# Antibody Fv design against bacterial ThiS

The target was the bacterial thiamine biosynthesis protein ThiS: MDLFVNGVKETAEPCTIDQLVARKGLAPGALVVELNQQIIKQEQWSITPLKDGDRLELLSFVGGG

Starting Fv, numbered sequentially along each chain: VH: QVQLQQPGAELVKPGASVKLSCKASGYVSLLIPFHWVKQRPGRGLEWIGRILLYNGDTKYNEKFKSKATLTVDKPSSTAYMQLSSLTSEDSAVYYCARPHSAGYVYLDYWGQGTTVTVSS VL: QAVVTQESALTTSPGETVTLTCRSSTGAVTTSNYANWVQEKPDHLFTGLIGGTSNRAPGVPARFSGSLIGNKAALTITGAQTEDEAIYFCALLYDGVLVFGGGTKLTVL

All structures and binding changes here were computed from modelled interfaces, not measured.

Variant 1. With valine in place of heavy-chain Tyr27 and tyrosine in place of heavy-chain Ser29, predicted binding moved downward from the starting design, the first incumbent. Tyr27 had rested against target Gln37 and Arg55 and hydrogen-bonded to Glu57, while Ser29 had hydrogen-bonded to target Glu34. The variant had no reliable pose, and neither mutation could be blamed individually.

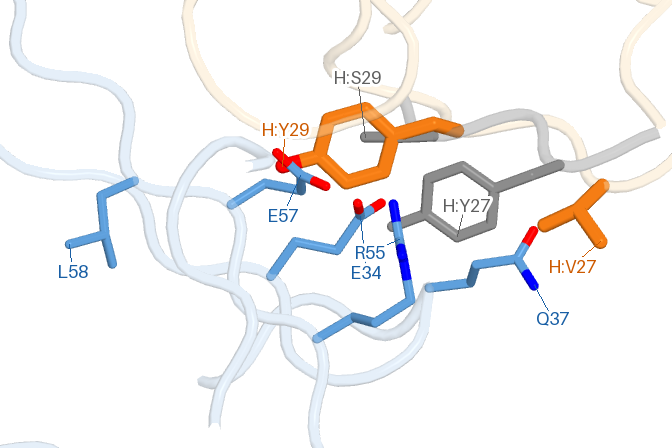
Heavy-chain Val27 and Tyr29 overlaid on the earlier pose near target Glu34, Gln37, Arg55 and Glu57, with old side chains gray, new ones orange and target residues blue. The close-ups each come from a single predicted structure, whose polar contacts are dashed; the description keeps to bonds found in a majority of the models.

Variant 2. For arginine in place of heavy-chain Leu30, the prediction was flat binding, and the incumbent stayed. Packing against target Ile39 disappeared, but the backbone hydrogen bond to target Glu34 survived, suggesting that the main chain mattered more here than the side chain.

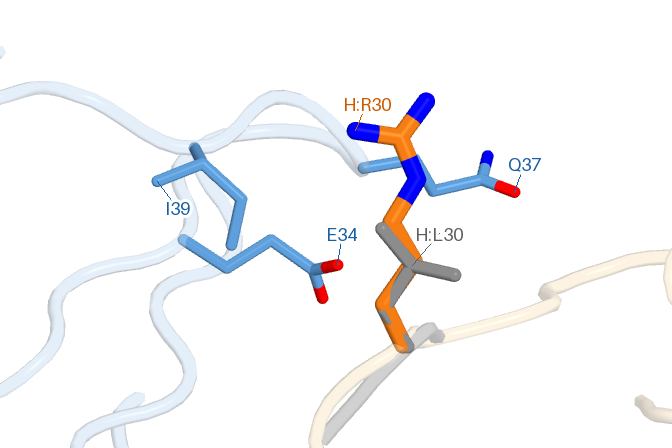
Arginine in place of heavy-chain Leu30, with target Glu34, Gln37 and Ile39.

Variant 3. With methionine in place of heavy-chain Tyr104, predicted binding was better than the incumbent's, and the mutation was kept. The tyrosine had only grazed target Gly65 and the methionine made no lasting contact, so the contacts did not explain the gain.

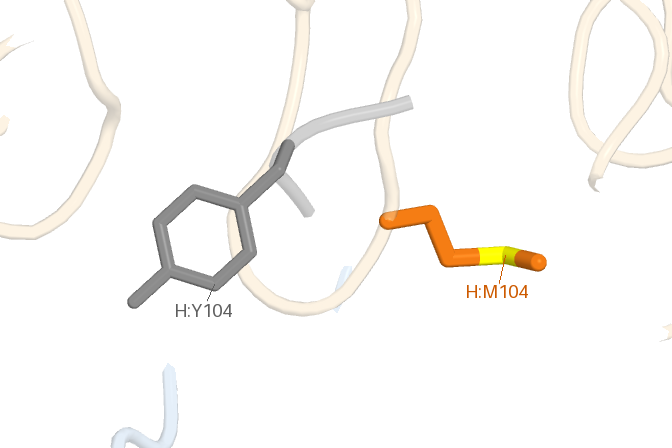
Methionine in place of heavy-chain Tyr104, with the old binder overlaid on the new pose and no target residue in range.

Variant 4. Serine in place of heavy-chain Tyr27, with isoleucine in place of heavy-chain Ser29, sent modelled binding sharply downward and left the pose uncertain. Serine was probably too short to reach target Arg55 and Glu57 as the tyrosine had, and isoleucine had no hydroxyl for target Glu34. Their separate costs were unknown.

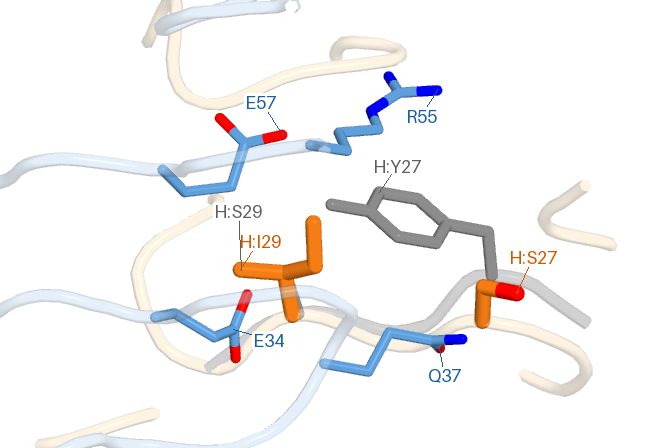
Heavy-chain Ser27 and Ile29 overlaid on the earlier pose, with target Glu34, Gln37, Arg55 and Glu57.

Variant 5. For asparagine in place of heavy-chain Ser101, the computed call was far weaker binding. The serine had packed against target Asn6 and hydrogen-bonded to its backbone. Asparagine can also donate hydrogen bonds, yet no dependable pose emerged, perhaps because this spot had no room for a larger side chain.

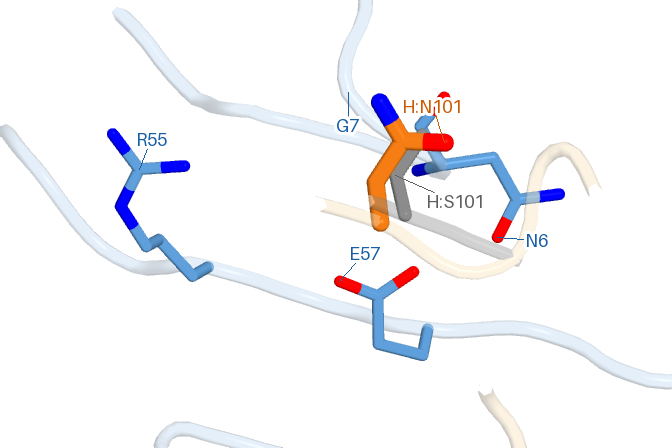
Asparagine in place of heavy-chain Ser101, with target Asn6, Gly7, Arg55 and Glu57.

Variant 6. With arginine in place of heavy-chain Ser29, expected binding was worse than the incumbent's. The arginine traded the hydrogen bond to target Glu34 for packing and a salt bridge with target Glu57. Heavy-chain Leu30 gained packing on Glu34, and heavy-chain Leu31 a backbone hydrogen bond to it, but these apparently did not make up for the serine's close fit.

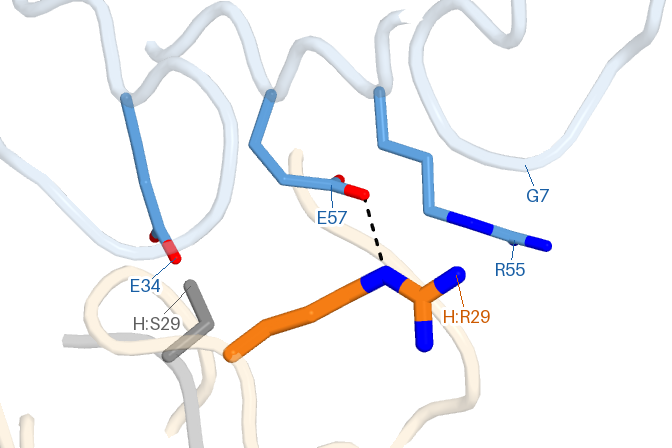
Arginine in place of heavy-chain Ser29, with target Gly7, Glu34, Arg55 and Glu57.

Variant 7. Threonine in place of heavy-chain Gly26 moved predicted binding steeply downward, with no trustworthy pose. The glycine had merely brushed target Gln37, so lost contact explained little. CDR-H1 may have needed a backbone conformation that glycine permits and branched threonine resists.

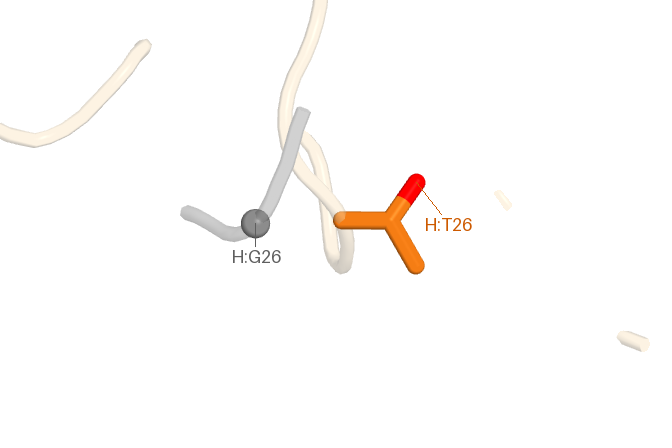
Threonine in place of heavy-chain Gly26, with no target residue near enough to draw.

Variant 8. For glycine in place of heavy-chain Leu53, the prediction was improved binding, and this became the incumbent. Neither residue touched the target consistently. Glycine may have let the neighbouring CDR-H2 residues settle better, though the contacts at this position offered no explanation.

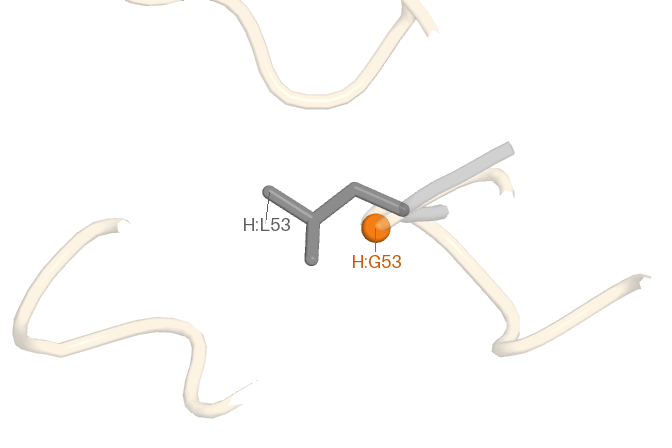
Glycine in place of heavy-chain Leu53, with no target residue in range.

Variant 9. With asparagine in place of heavy-chain His100, modelled binding was on par with the incumbent's, and the mutation was not kept. The histidine had lightly touched target Gly7, Arg55 and Glu57. Asparagine hydrogen-bonded to Arg55 through both backbone and side chain, possibly gaining little over bonds to water.

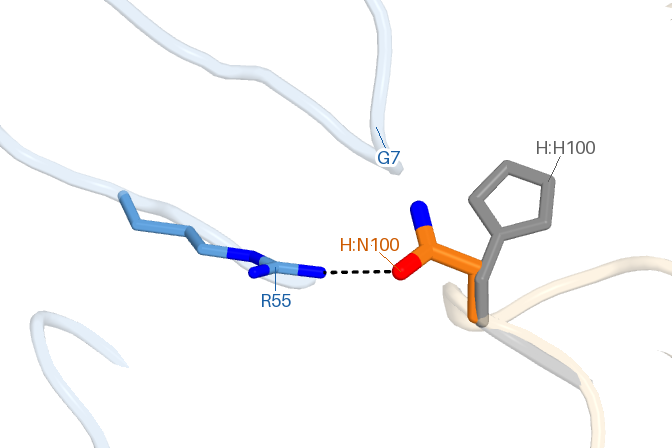
Asparagine in place of heavy-chain His100, with target Gly7 and Arg55.

Variant 10. Asparagine in place of heavy-chain Val28 drove computed binding far downward, and the complex could not be placed reliably. The valine had hydrogen-bonded to target Gln37 through its backbone. Asparagine could in principle do the same, so valine's branched, nonpolar side chain may have held the loop in shape.

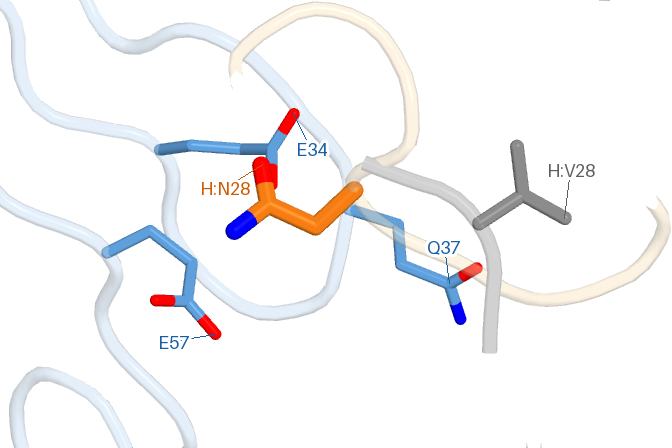
Heavy-chain Asn28 overlaid on the earlier pose, with target Glu34, Gln37 and Glu57.

Variant 11. For arginine in place of heavy-chain Tyr54, the model's call was a large drop in binding, with the pose unresolved. The tyrosine had lain against target Val32, Ile39 and Phe61, a hydrophobic patch that probably suited a broad ring better than a flexible, charged side chain.

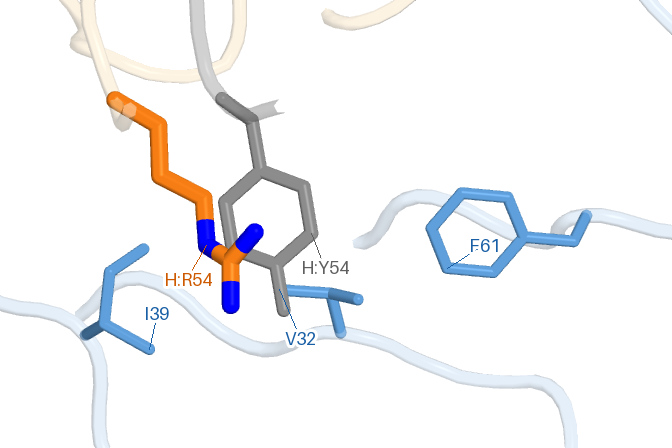
Arginine in place of heavy-chain Tyr54, with target Val32, Ile39 and Phe61.

Variant 12. With glycine in place of heavy-chain Ser29, predicted binding was worse than the incumbent's. The hydrogen bond to target Glu34 dwindled to a faint touch. Since glycine added no bulk, the result suggested that the hydroxyl itself contributed.

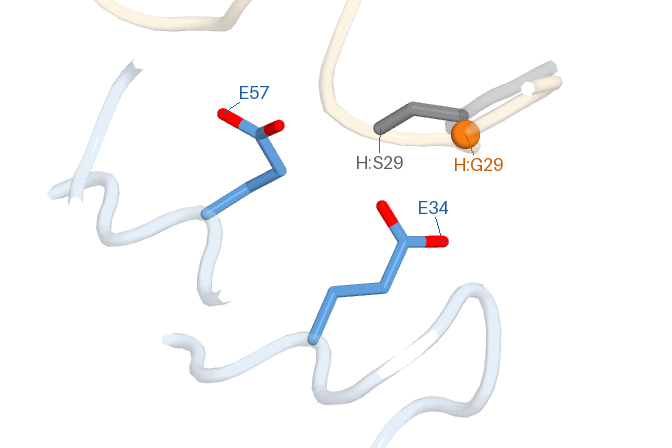
Glycine in place of heavy-chain Ser29, with target Glu34 and Glu57.

Variant 13. Arginine in place of heavy-chain Leu52 moved expected binding strongly downward. The leucine had packed against target Leu59 and Phe61, whereas arginine retained only Leu59. Heavy-chain Leu31 also lost target Leu59, and heavy-chain Tyr54 lost target Phe61, suggesting that the longer, charged residue disrupted the whole hydrophobic cluster.

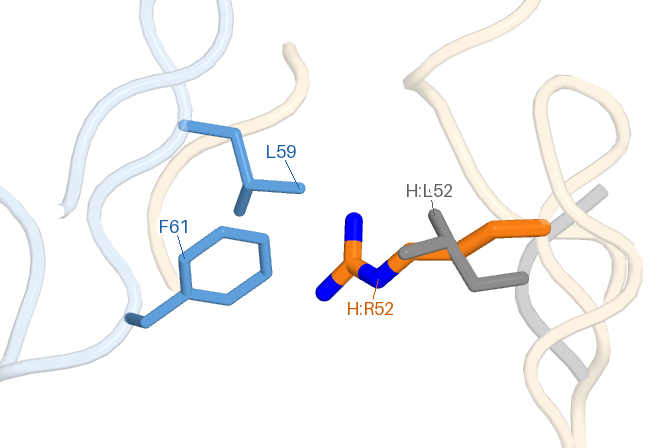
Arginine in place of heavy-chain Leu52, with target Leu59 and Phe61.

Variant 14. For tyrosine in place of heavy-chain Leu31 and leucine in place of heavy-chain Asn55, the prediction was much weaker binding, without a credible pose. Leu31 had nestled among target Val32, Glu34, Ile39, Glu57 and Leu59, while Asn55 had only skimmed target Phe61. Crowding at position 31 was plausible, but neither mutation was tried alone.

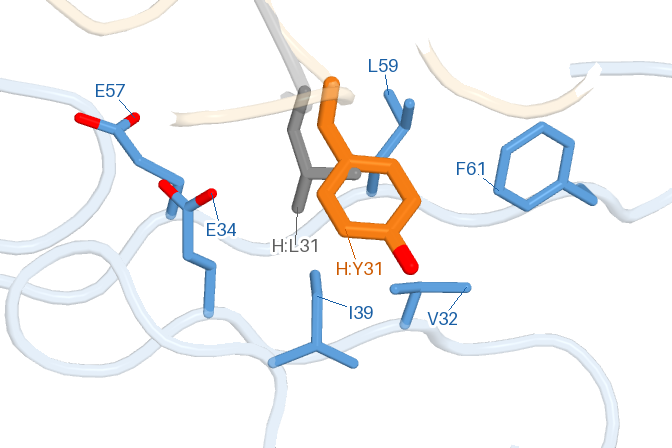
Heavy-chain Tyr31 overlaid on the earlier pose, with target Val32, Glu34, Ile39, Glu57, Leu59 and Phe61.

Variant 15. With asparagine in place of heavy-chain Ser101 and leucine in place of heavy-chain Gly103, modelled binding was far worse than the incumbent's, and the pose was doubtful. Ser101 had bonded to target Asn6, and Gly103 had grazed target Leu59. The asparagine alone had caused a large drop in variant 5, so the leucine's effect remained unclear.

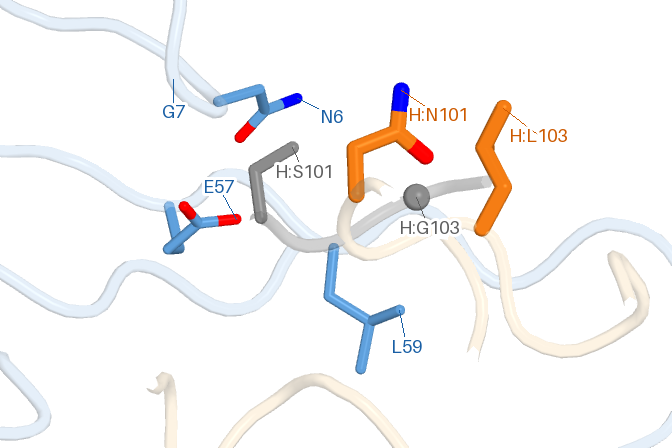
Heavy-chain Asn101 and Leu103, with target Asn6, Gly7, Glu57 and Leu59.

Variant 16. Glycine in place of heavy-chain Ser101, with aspartate in place of light-chain Gly96, moved predicted binding upward, and both mutations were carried forward. The glycine gave up the hydrogen bond to target Asn6 and only brushed Asn6, Gly7 and Glu57. However, heavy-chain Ile32 now packed against target Glu57, and heavy-chain His100 against target Gly7, perhaps because the loops could approach more closely. Light-chain position 96 made no stable contact before or after, and the credit could not be divided.

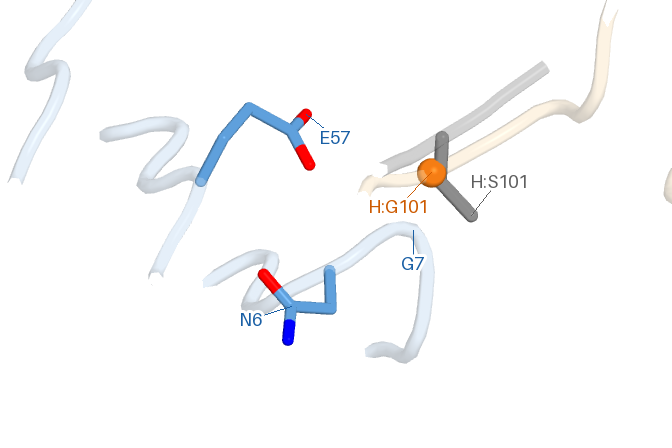
Glycine in place of heavy-chain Ser101, with target Asn6, Gly7 and Glu57.

Variant 17. For phenylalanine in place of heavy-chain Ser29, the computed call was a steep fall in binding, with no settled pose. The bulky ring could not replace the hydrogen bond to target Glu34 and probably fitted poorly beside that carboxylate.

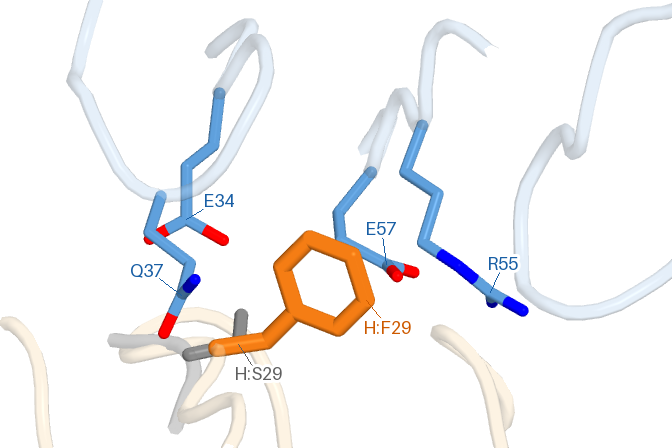
Heavy-chain Phe29 overlaid on the earlier pose, with target Glu34, Gln37, Arg55 and Glu57.

Variant 18. With arginine in place of heavy-chain Ser29 and leucine in place of heavy-chain Tyr54, expected binding was far worse than the incumbent's, and the pose was unreliable. The mutations removed the hydroxyl facing target Glu34 and the ring covering target Val32, Ile39 and Phe61. Arginine alone had cost less in an earlier design, hinting that leucine added to the loss.

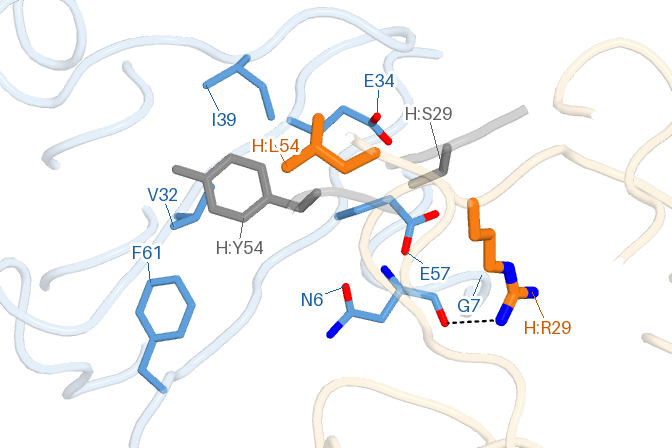
Heavy-chain Arg29 and Leu54, with target residues including Val32, Glu34, Ile39, Glu57 and Phe61.

The best design was variant 16, which carried heavy-chain Gly53, Gly101 and Met104 and light-chain Asp96. Its predicted binding was far better than the starting design's, with moderate confidence in the interface.

Final sequence: VH: QVQLQQPGAELVKPGASVKLSCKASGYVSLLIPFHWVKQRPGRGLEWIGRILGYNGDTKYNEKFKSKATLTVDKPSSTAYMQLSSLTSEDSAVYYCARPHGAGMVYLDYWGQGTTVTVSS VL: QAVVTQESALTTSPGETVTLTCRSSTGAVTTSNYANWVQEKPDHLFTGLIGGTSNRAPGVPARFSGSLIGNKAALTITGAQTEDEAIYFCALLYDDVLVFGGGTKLTVL

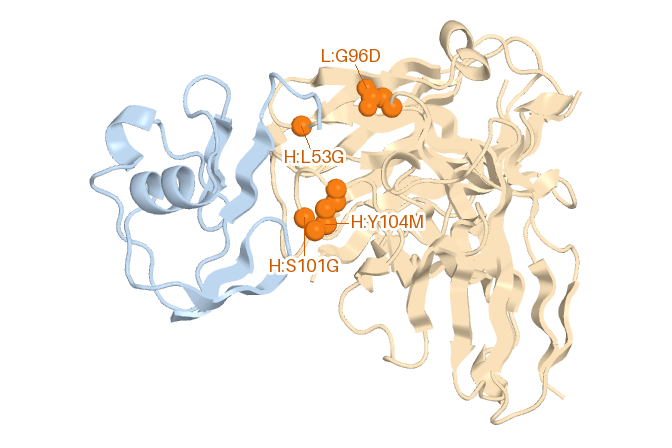
The final complex, with the target pale blue, the binder pale orange and side chains differing from the start as orange spheres.

Against ThiS, the predictions favored an interface carried by the heavy chain. The target's hydrophobic patch of Val32, Ile39, Leu59 and Phe61 was best served by leucines at heavy-chain 31 and 52 and an aromatic ring at 54. On the polar side, they favored the small hydroxyl of heavy-chain Ser29 for target Glu34, and retaining heavy-chain Tyr27 against target Gln37, Arg55 and Glu57, although Tyr27 and Leu31 were never changed alone. Backbone hydrogen bonds from heavy-chain Val28, Leu30 and Ala102 completed the interface.

The predictions also favored glycine at heavy-chain 26 and 53, valine at 28, a very small residue at 101 and methionine at 104, while 30 and 100 tolerated the substitutions tried. They weighed against arginine on the hydrophobic patch, a larger side chain at 101, and giving up Ser29, even for a salt bridge.